The binder covers a surface of short strands and loops on its target, a MoaD/ThiS family protein from Actinomycetota. Leucine, isoleucine and methionine side chains form a nonpolar patch there, with glutamates on one flank and arginines and a histidine on the other. The binder is a nanobody.

Target sequence: MKVVLRHPTREVEVDGLSTVSSVLKRLDILPDTVLVIRNGELLMSSEHLEPDDVIELRPVISGG

Starting binder sequence: EVQLVESGGGLVKPGGSLRLSCAASGFSFNVLSEAWFRQAPGKEREFVSKINRFGNIRYADSVKGRFTISRDNAKNSLYLQMNSLRAEDTAVYYCARFEALFNRGKIIWGQGTLVTVSS

Co-folded model of the target and the binder:
């Protein structure tokens, strides 16, 4: 599965994981620090992922 | 800046119903999703329901069939109809907006409204 990280934009491959939360844990990313997006849709931590999915991680700005 | 204000919480007996409202003020860009979360005493905040900008809806398994999320874009408001309430639904309920910004994201939280389900 391809993971597109923003700020700065870069790509990584993550294989063998089936949930948003497991991908974030593998990448050492706290769930509340990013928005996870697939095809313009926000995904929650418990949602399932397919091996051919492309997900985008947008860092959440601090300020509120 | 967007502000979210919840209302409609209160005390209700098991098996009862409540309808929560969340009024948004201010303008938002690129709203990805609007959602309800809840936090019971001593527990982490948990997902309840969301509706995306296309109208696609999801529910946590614990509330599916009992809760209904809806949105009124003309009133800039989000609702949660809660039926067949149980003691386990006791929590502070928060509405949230998830927004896309250029290369970042933003989460806006309401202040919360308390729902107590007790005899």
């Amino acid at each position: 599965m391809k993971v597109v990280l923003r700020h700065p934009t870069r790509e990584v491959e993550v294989d063998g994981l089936s949930t948003v939360s497991s991908v974030l844990k593998r990448l050492d990313i706290l769930p509340d620090t990013v928005l996870v997006i697939r095809n313009g849709e926000l995904l929650m931590s418990s949602e399932h992922l397919e091996p051919d999915d492309v997900i985008e991680l947008r860092p959440v700005i601090s300020g509120g | 800046e967007v502000q979210l204000v919840e209302s409609g919480g209160g005390l209700v007996k098991p098996g009862g119903s409540l309808r929560l409202s969340c009024a948004a003020s201010g303008f938002s860009f690129n709203v990805l999703s609007e959602a309800w979360f809840r936090q019971a005493p001593g527990k982490e905040r948990e997902f309840v329901s969301k509706i995306n900008r296309f109208g696609n809806i999801r529910y946590a398994d614990s509330v599916k069939g009992r809760f209904t999320i809806s949105r009124d874009n003309a009133k800039n408001s989000l609702y949660l109809q809660m039926n067949s309430l149980r003691a386990e639904d006791t929590a502070v309920y928060y509405c949230a907006r998830f927004e896309a910004l250029f290369n970042r994201g933003k989460i806006i939280w309401g202040q919360g409204t308390l729902v107590t389900v007790s005899s």

Every structure and every change in binding described here is a computed prediction, not a measurement. Residues are numbered sequentially along each chain, not by an antibody scheme. Each variant is made from and compared with the parent, the best design so far.

We begin with F98V in the binder's CDR3. The phenylalanine lies against target L35, L42 and M44. With F98V, the binder is predicted to hold the target less tightly. The variant has no reliable placement on the target, so its contacts cannot be described. Valine is also nonpolar, but probably too short to span the residues that the ring covers.

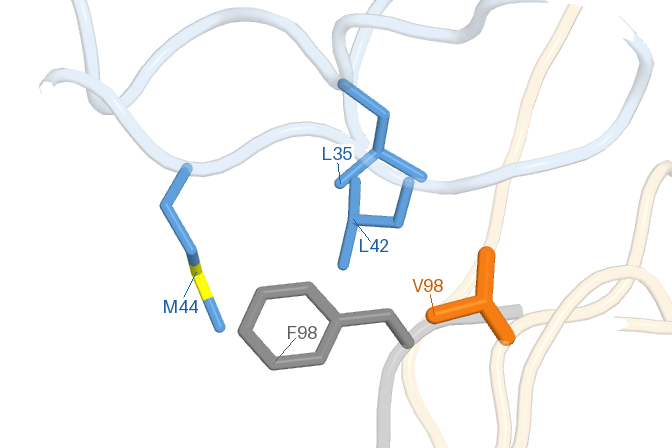
F98V beside target L35, L42 and M44, with the old side chain in gray, the new one in orange and the target's residues in blue. Dashes in these pictures mark polar contacts in a single prediction; the text follows the consensus of the predictions, so the two can differ.

N103S changes a CDR3 asparagine that rests on target R6 and H7. This variant is expected to keep roughly the parent's affinity, and the parent stays. Serine makes a hydrogen bond to H7, while binder R104 loses its backbone hydrogen bond to target R58. The gain and the loss may cancel.

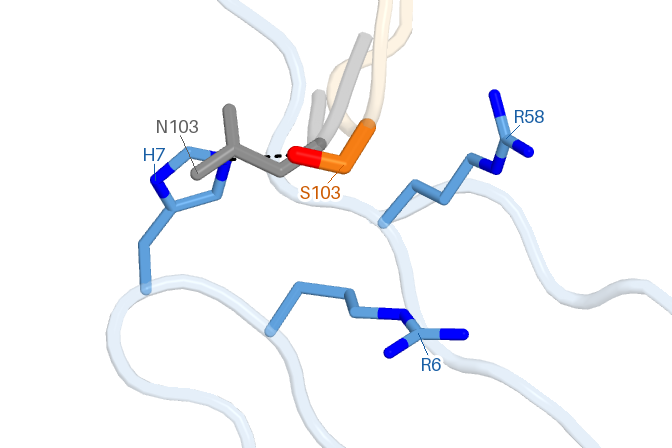
N103S with target R6, H7 and R58.

S33R takes us to CDR1, where the serine sits against target L42. Of the two, parent and variant, the better predicted binder is the parent. No dependable complex emerges with arginine. A long, charged side chain is probably hard to accommodate where a small one meets a leucine.

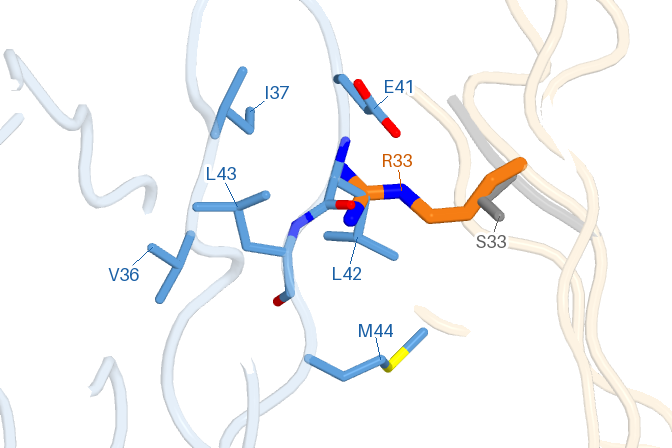
S33R laid onto the parent's pose, near target I37, E41, L42 and M44.

S33I replaces the same serine, next to target L42, with a nonpolar residue. With S33I, the modelled binding is weaker. Again the binder's position is uncertain. Since isoleucine and arginine differ in chemistry but are both larger than serine, lack of room is the simplest inference.

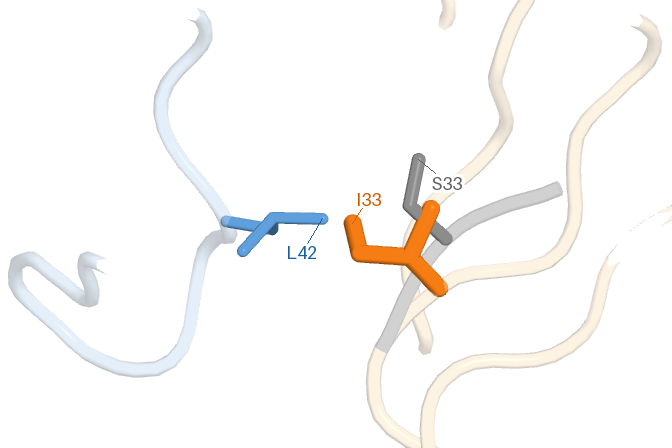
S33I with target L42.

F98W/F102V changes two CDR3 residues. F98 covers target L35, L42 and M44, and F102 makes a backbone hydrogen bond to target R58. The variant is predicted to lose affinity, and its arrangement on the target is unresolved. Tryptophan may be too large for the space that phenylalanine fills, but we cannot separate its effect from that of F102V.

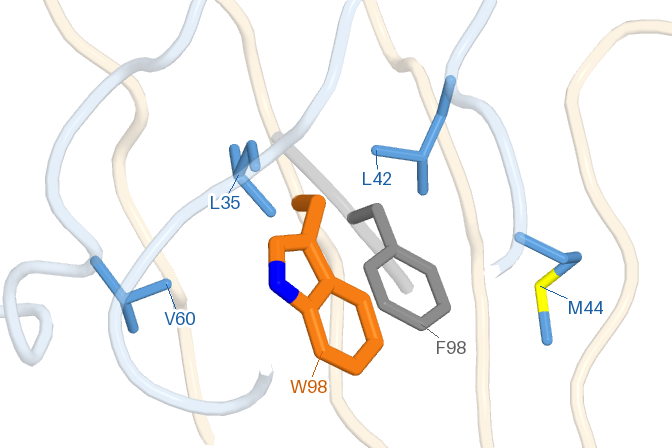
F98W with target L35, L42, M44 and V60.

G105W alters a CDR3 glycine whose backbone forms hydrogen bonds with the backbone of target P59 and I61. Between this variant and the parent, the prediction favors the parent. The variant cannot be placed with confidence. Backbone pairing draws two chains close together, which probably leaves little space for an indole ring.

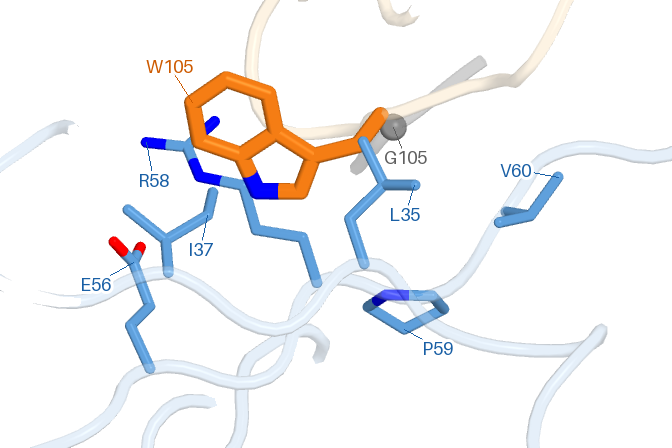
G105W laid onto the parent's pose, among target L35, I37, R58, P59 and V60.

R58Y concerns the binder's own R58, in CDR2, which lies against target E47 and forms a salt bridge with it. With R58Y, the binder is predicted to bind about as tightly, and the substitution is not carried forward. Tyrosine still contacts E47 but cannot pair charges with it. The salt bridge may be worth little, as is common for ion pairs near water, or the ring's packing may compensate.

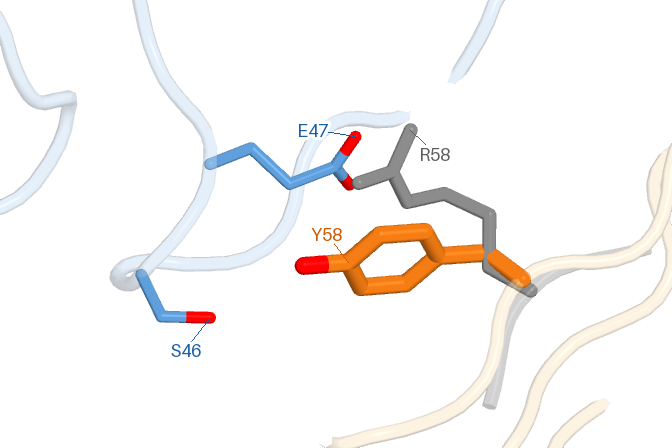
Binder R58Y with target S46 and E47.

N52Y, also in CDR2, replaces an asparagine that only grazes target E41. The variant is expected to lose affinity. It yields no trustworthy bound structure. Light contact does not guarantee spare room, and tyrosine may crowd either the target or its own loop.

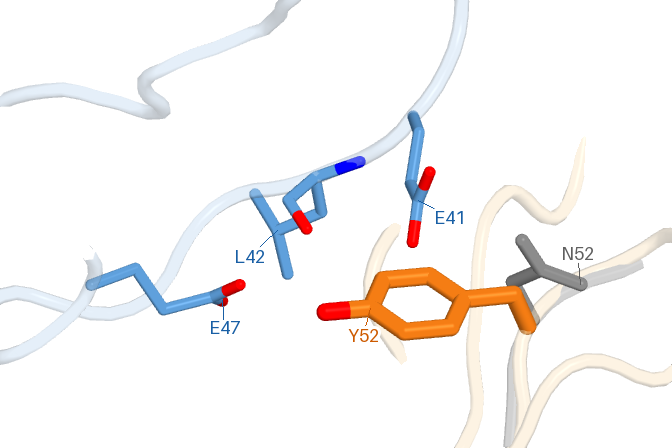
N52Y laid onto the parent's pose, near target E41, L42 and E47.

N52G removes the side chain of that same asparagine, at the edge of target E41. Of the two designs, the better predicted binder is the variant, which becomes the parent. Glycine itself hardly contacts E41, but its neighbors now engage: binder R53 meets target G40, and binder F54 and N56 settle against E41. Taken with N52Y, this suggests that less bulk here lets CDR2 fit more closely. Notice that a substitution can act through the residues around it.

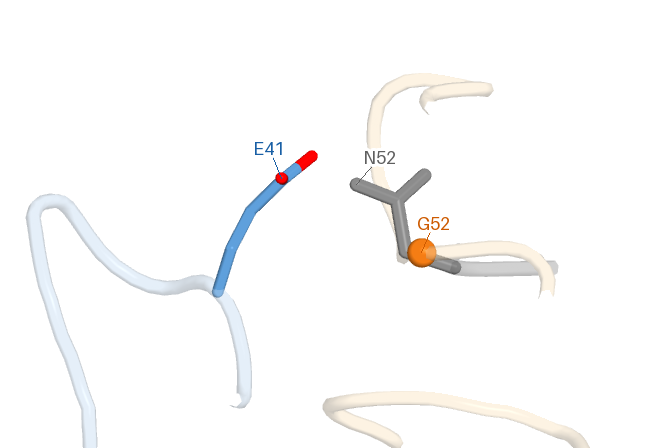
N52G with target E41.

G55Y changes a CDR2 glycine that has no consistent contact with the target. The variant is predicted to retain about the same affinity, so the parent stands. Tyrosine finds no lasting partner either, and binder N56 loses its hydrogen bond and packing with target E41. The contacts do not explain why that loss costs so little.

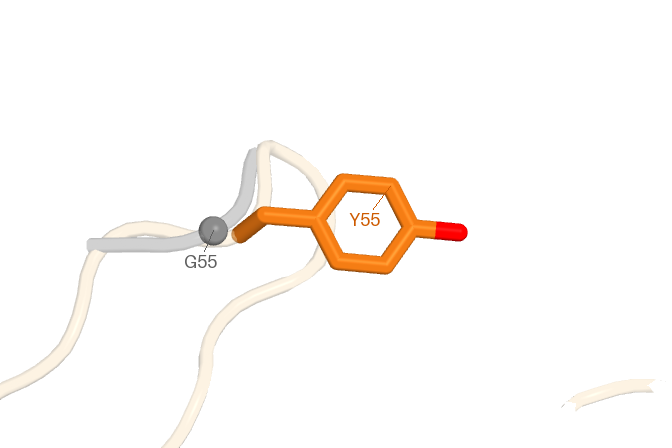
G55Y, with no target residue close enough to be drawn.

N103D returns to CDR3, where in the present parent the asparagine only brushes target R6, H7, R58 and P59. Between parent and variant, the prediction favors the variant, and N103D is carried forward with N52G. Aspartate lies against H7 and hydrogen bonds to it, while binder R53 loses contact with target G40. Serine also bonded to H7, in an earlier parent, without a predicted gain. The difference may therefore be the negative charge, which suits a region containing target R6 and R58.

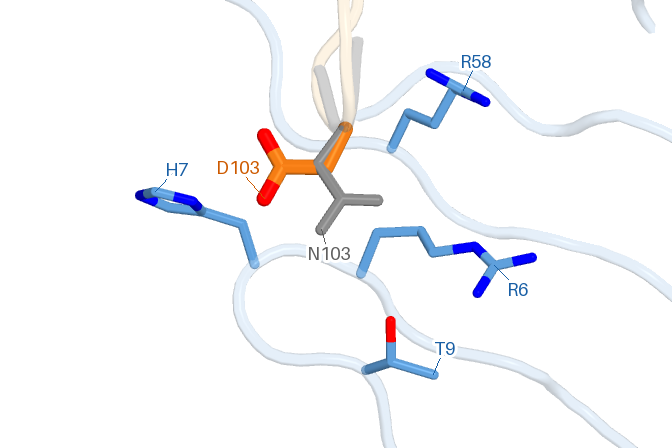
N103D with target R6, H7, T9 and R58.

A100L/F102G changes two CDR3 residues near target R58. The alanine makes only slight contact with it, and the phenylalanine bonds to it through the backbone. With A100L/F102G, the binder is predicted to bind more tightly, and both substitutions join the parent. L100 now rests on target R58, and G102 preserves the backbone hydrogen bond. Elsewhere, binder L32 gains contact with target L42, and binder R104 loses a hydrogen bond to target H7. Leucine plausibly suits the nonpolar stem of an arginine, and glycine may let the loop adjust, but neither substitution can take the credit alone.

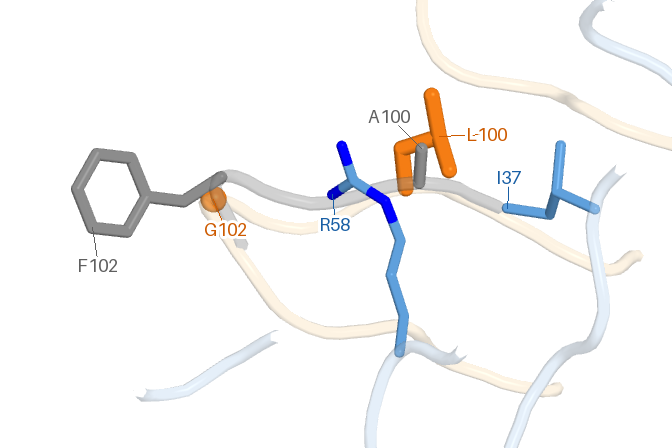
A100L/F102G with target I37 and R58.

N56K/L101M involves two loops. In CDR2, N56 contacts target E41 and hydrogen bonds to it; in CDR3, L101 leans on target I61. The variant is expected to keep about the parent's affinity and is not adopted. Methionine maintains the I61 contact. Lysine might seem a natural partner for E41, but it ends up near the like charge of target R38. Both substitutions may be neutral, or their effects may offset each other.

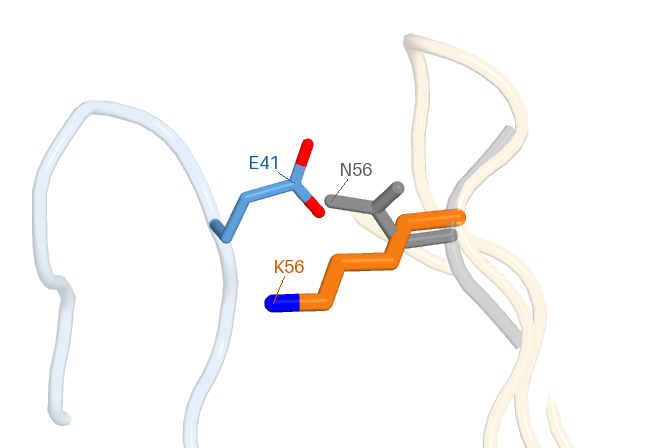
N56K with target E41.

L32G removes a CDR1 side chain that lies across target I37 and L42. Of the two designs, the parent is the better predicted binder by a wide margin. Glycine makes no stable contact, and binder F54 loses a contact with target G40. Binder L100 now reaches I37, apparently without making up the difference. The likely cost is the loss of leucine's cover over the nonpolar patch.

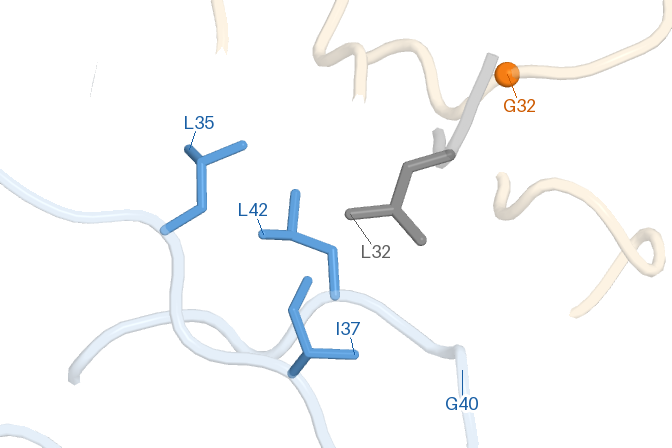
L32G with target L35, I37, G40 and L42.

G105V puts a branched side chain on the glycine that pairs with the backbone of target P59 and I61. With G105V, the binder is predicted to bind far less tightly. Yet the backbone hydrogen bonds remain, and valine adds contacts with target L35 and R58, so the contacts alone do not explain the result. Together with G105W, it suggests that this position needs glycine's small size or backbone freedom. Extra contacts can come with strain.

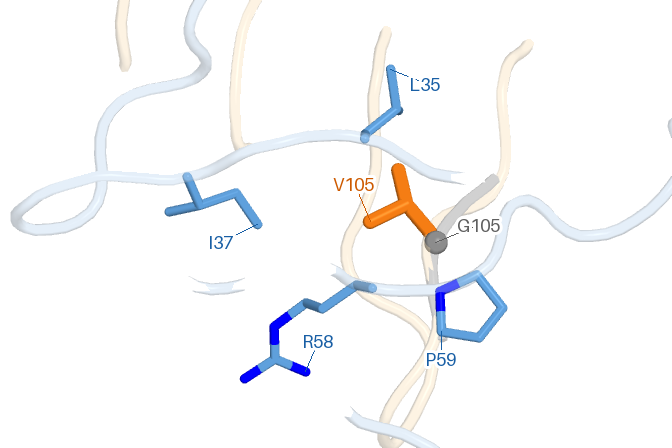
G105V with target L35, I37, R58 and P59.

L101R replaces the CDR3 leucine that rests on target I61. The variant is predicted to gain affinity, and it becomes the parent. Arginine touches I61 just as leucine and methionine do, so the contacts offer no clear reason. Perhaps its stem preserves the packing while its charged tip is better suited to the surrounding water.

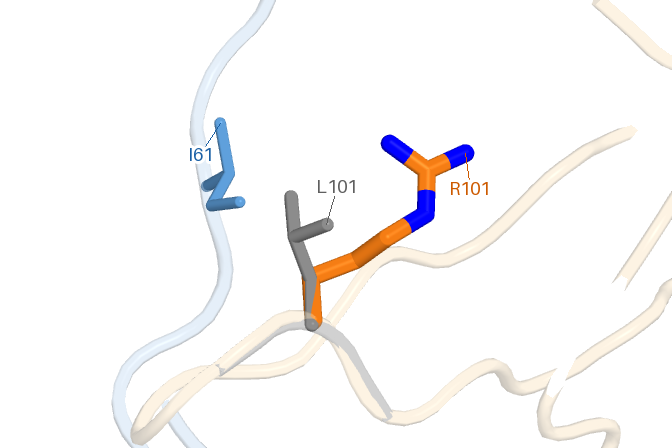
L101R with target I61.

The best design overall is thus N52G/A100L/L101R/F102G/N103D. It is predicted to bind far better than the starting binder, and its interface is modelled with confidence.

Final binder sequence: EVQLVESGGGLVKPGGSLRLSCAASGFSFNVLSEAWFRQAPGKEREFVSKIGRFGNIRYADSVKGRFTISRDNAKNSLYLQMNSLRAEDTAVYYCARFELRGDRGKIIWGQGTLVTVSS

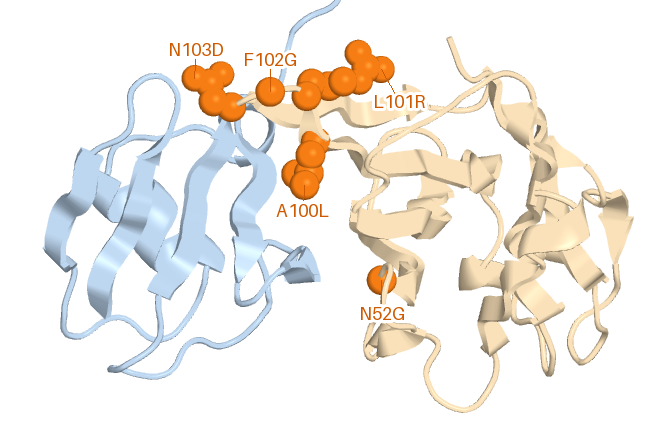
The whole final complex, with the target in pale blue, the binder in pale orange and the side chains that differ from the start as orange spheres.

What does this target want from a binder? The predictions favor nonpolar cover of the right size over target L35, I37, L42 and M44, with leucine at binder position 32, phenylalanine at 98 and a small residue such as serine at 33. They also favor glycine at binder position 105, paired with the backbone of target P59 and I61. Binder F47, K50 and I107 contact this surface too, though no variant tests them.

On the basic flank, the predictions favor aspartate at binder position 103 against target H7, and the combination of binder L100 and G102 at target R58. Arginine is preferred at binder position 101, beside target I61. On the acidic flank, they favor glycine at binder position 52, which seems to let CDR2 settle on target E41, while binder position 58 accepts either arginine or tyrosine against target E47. The changes to avoid are added bulk at binder positions 33, 52 and 105, and trimming the nonpolar side chains at 32 and 98.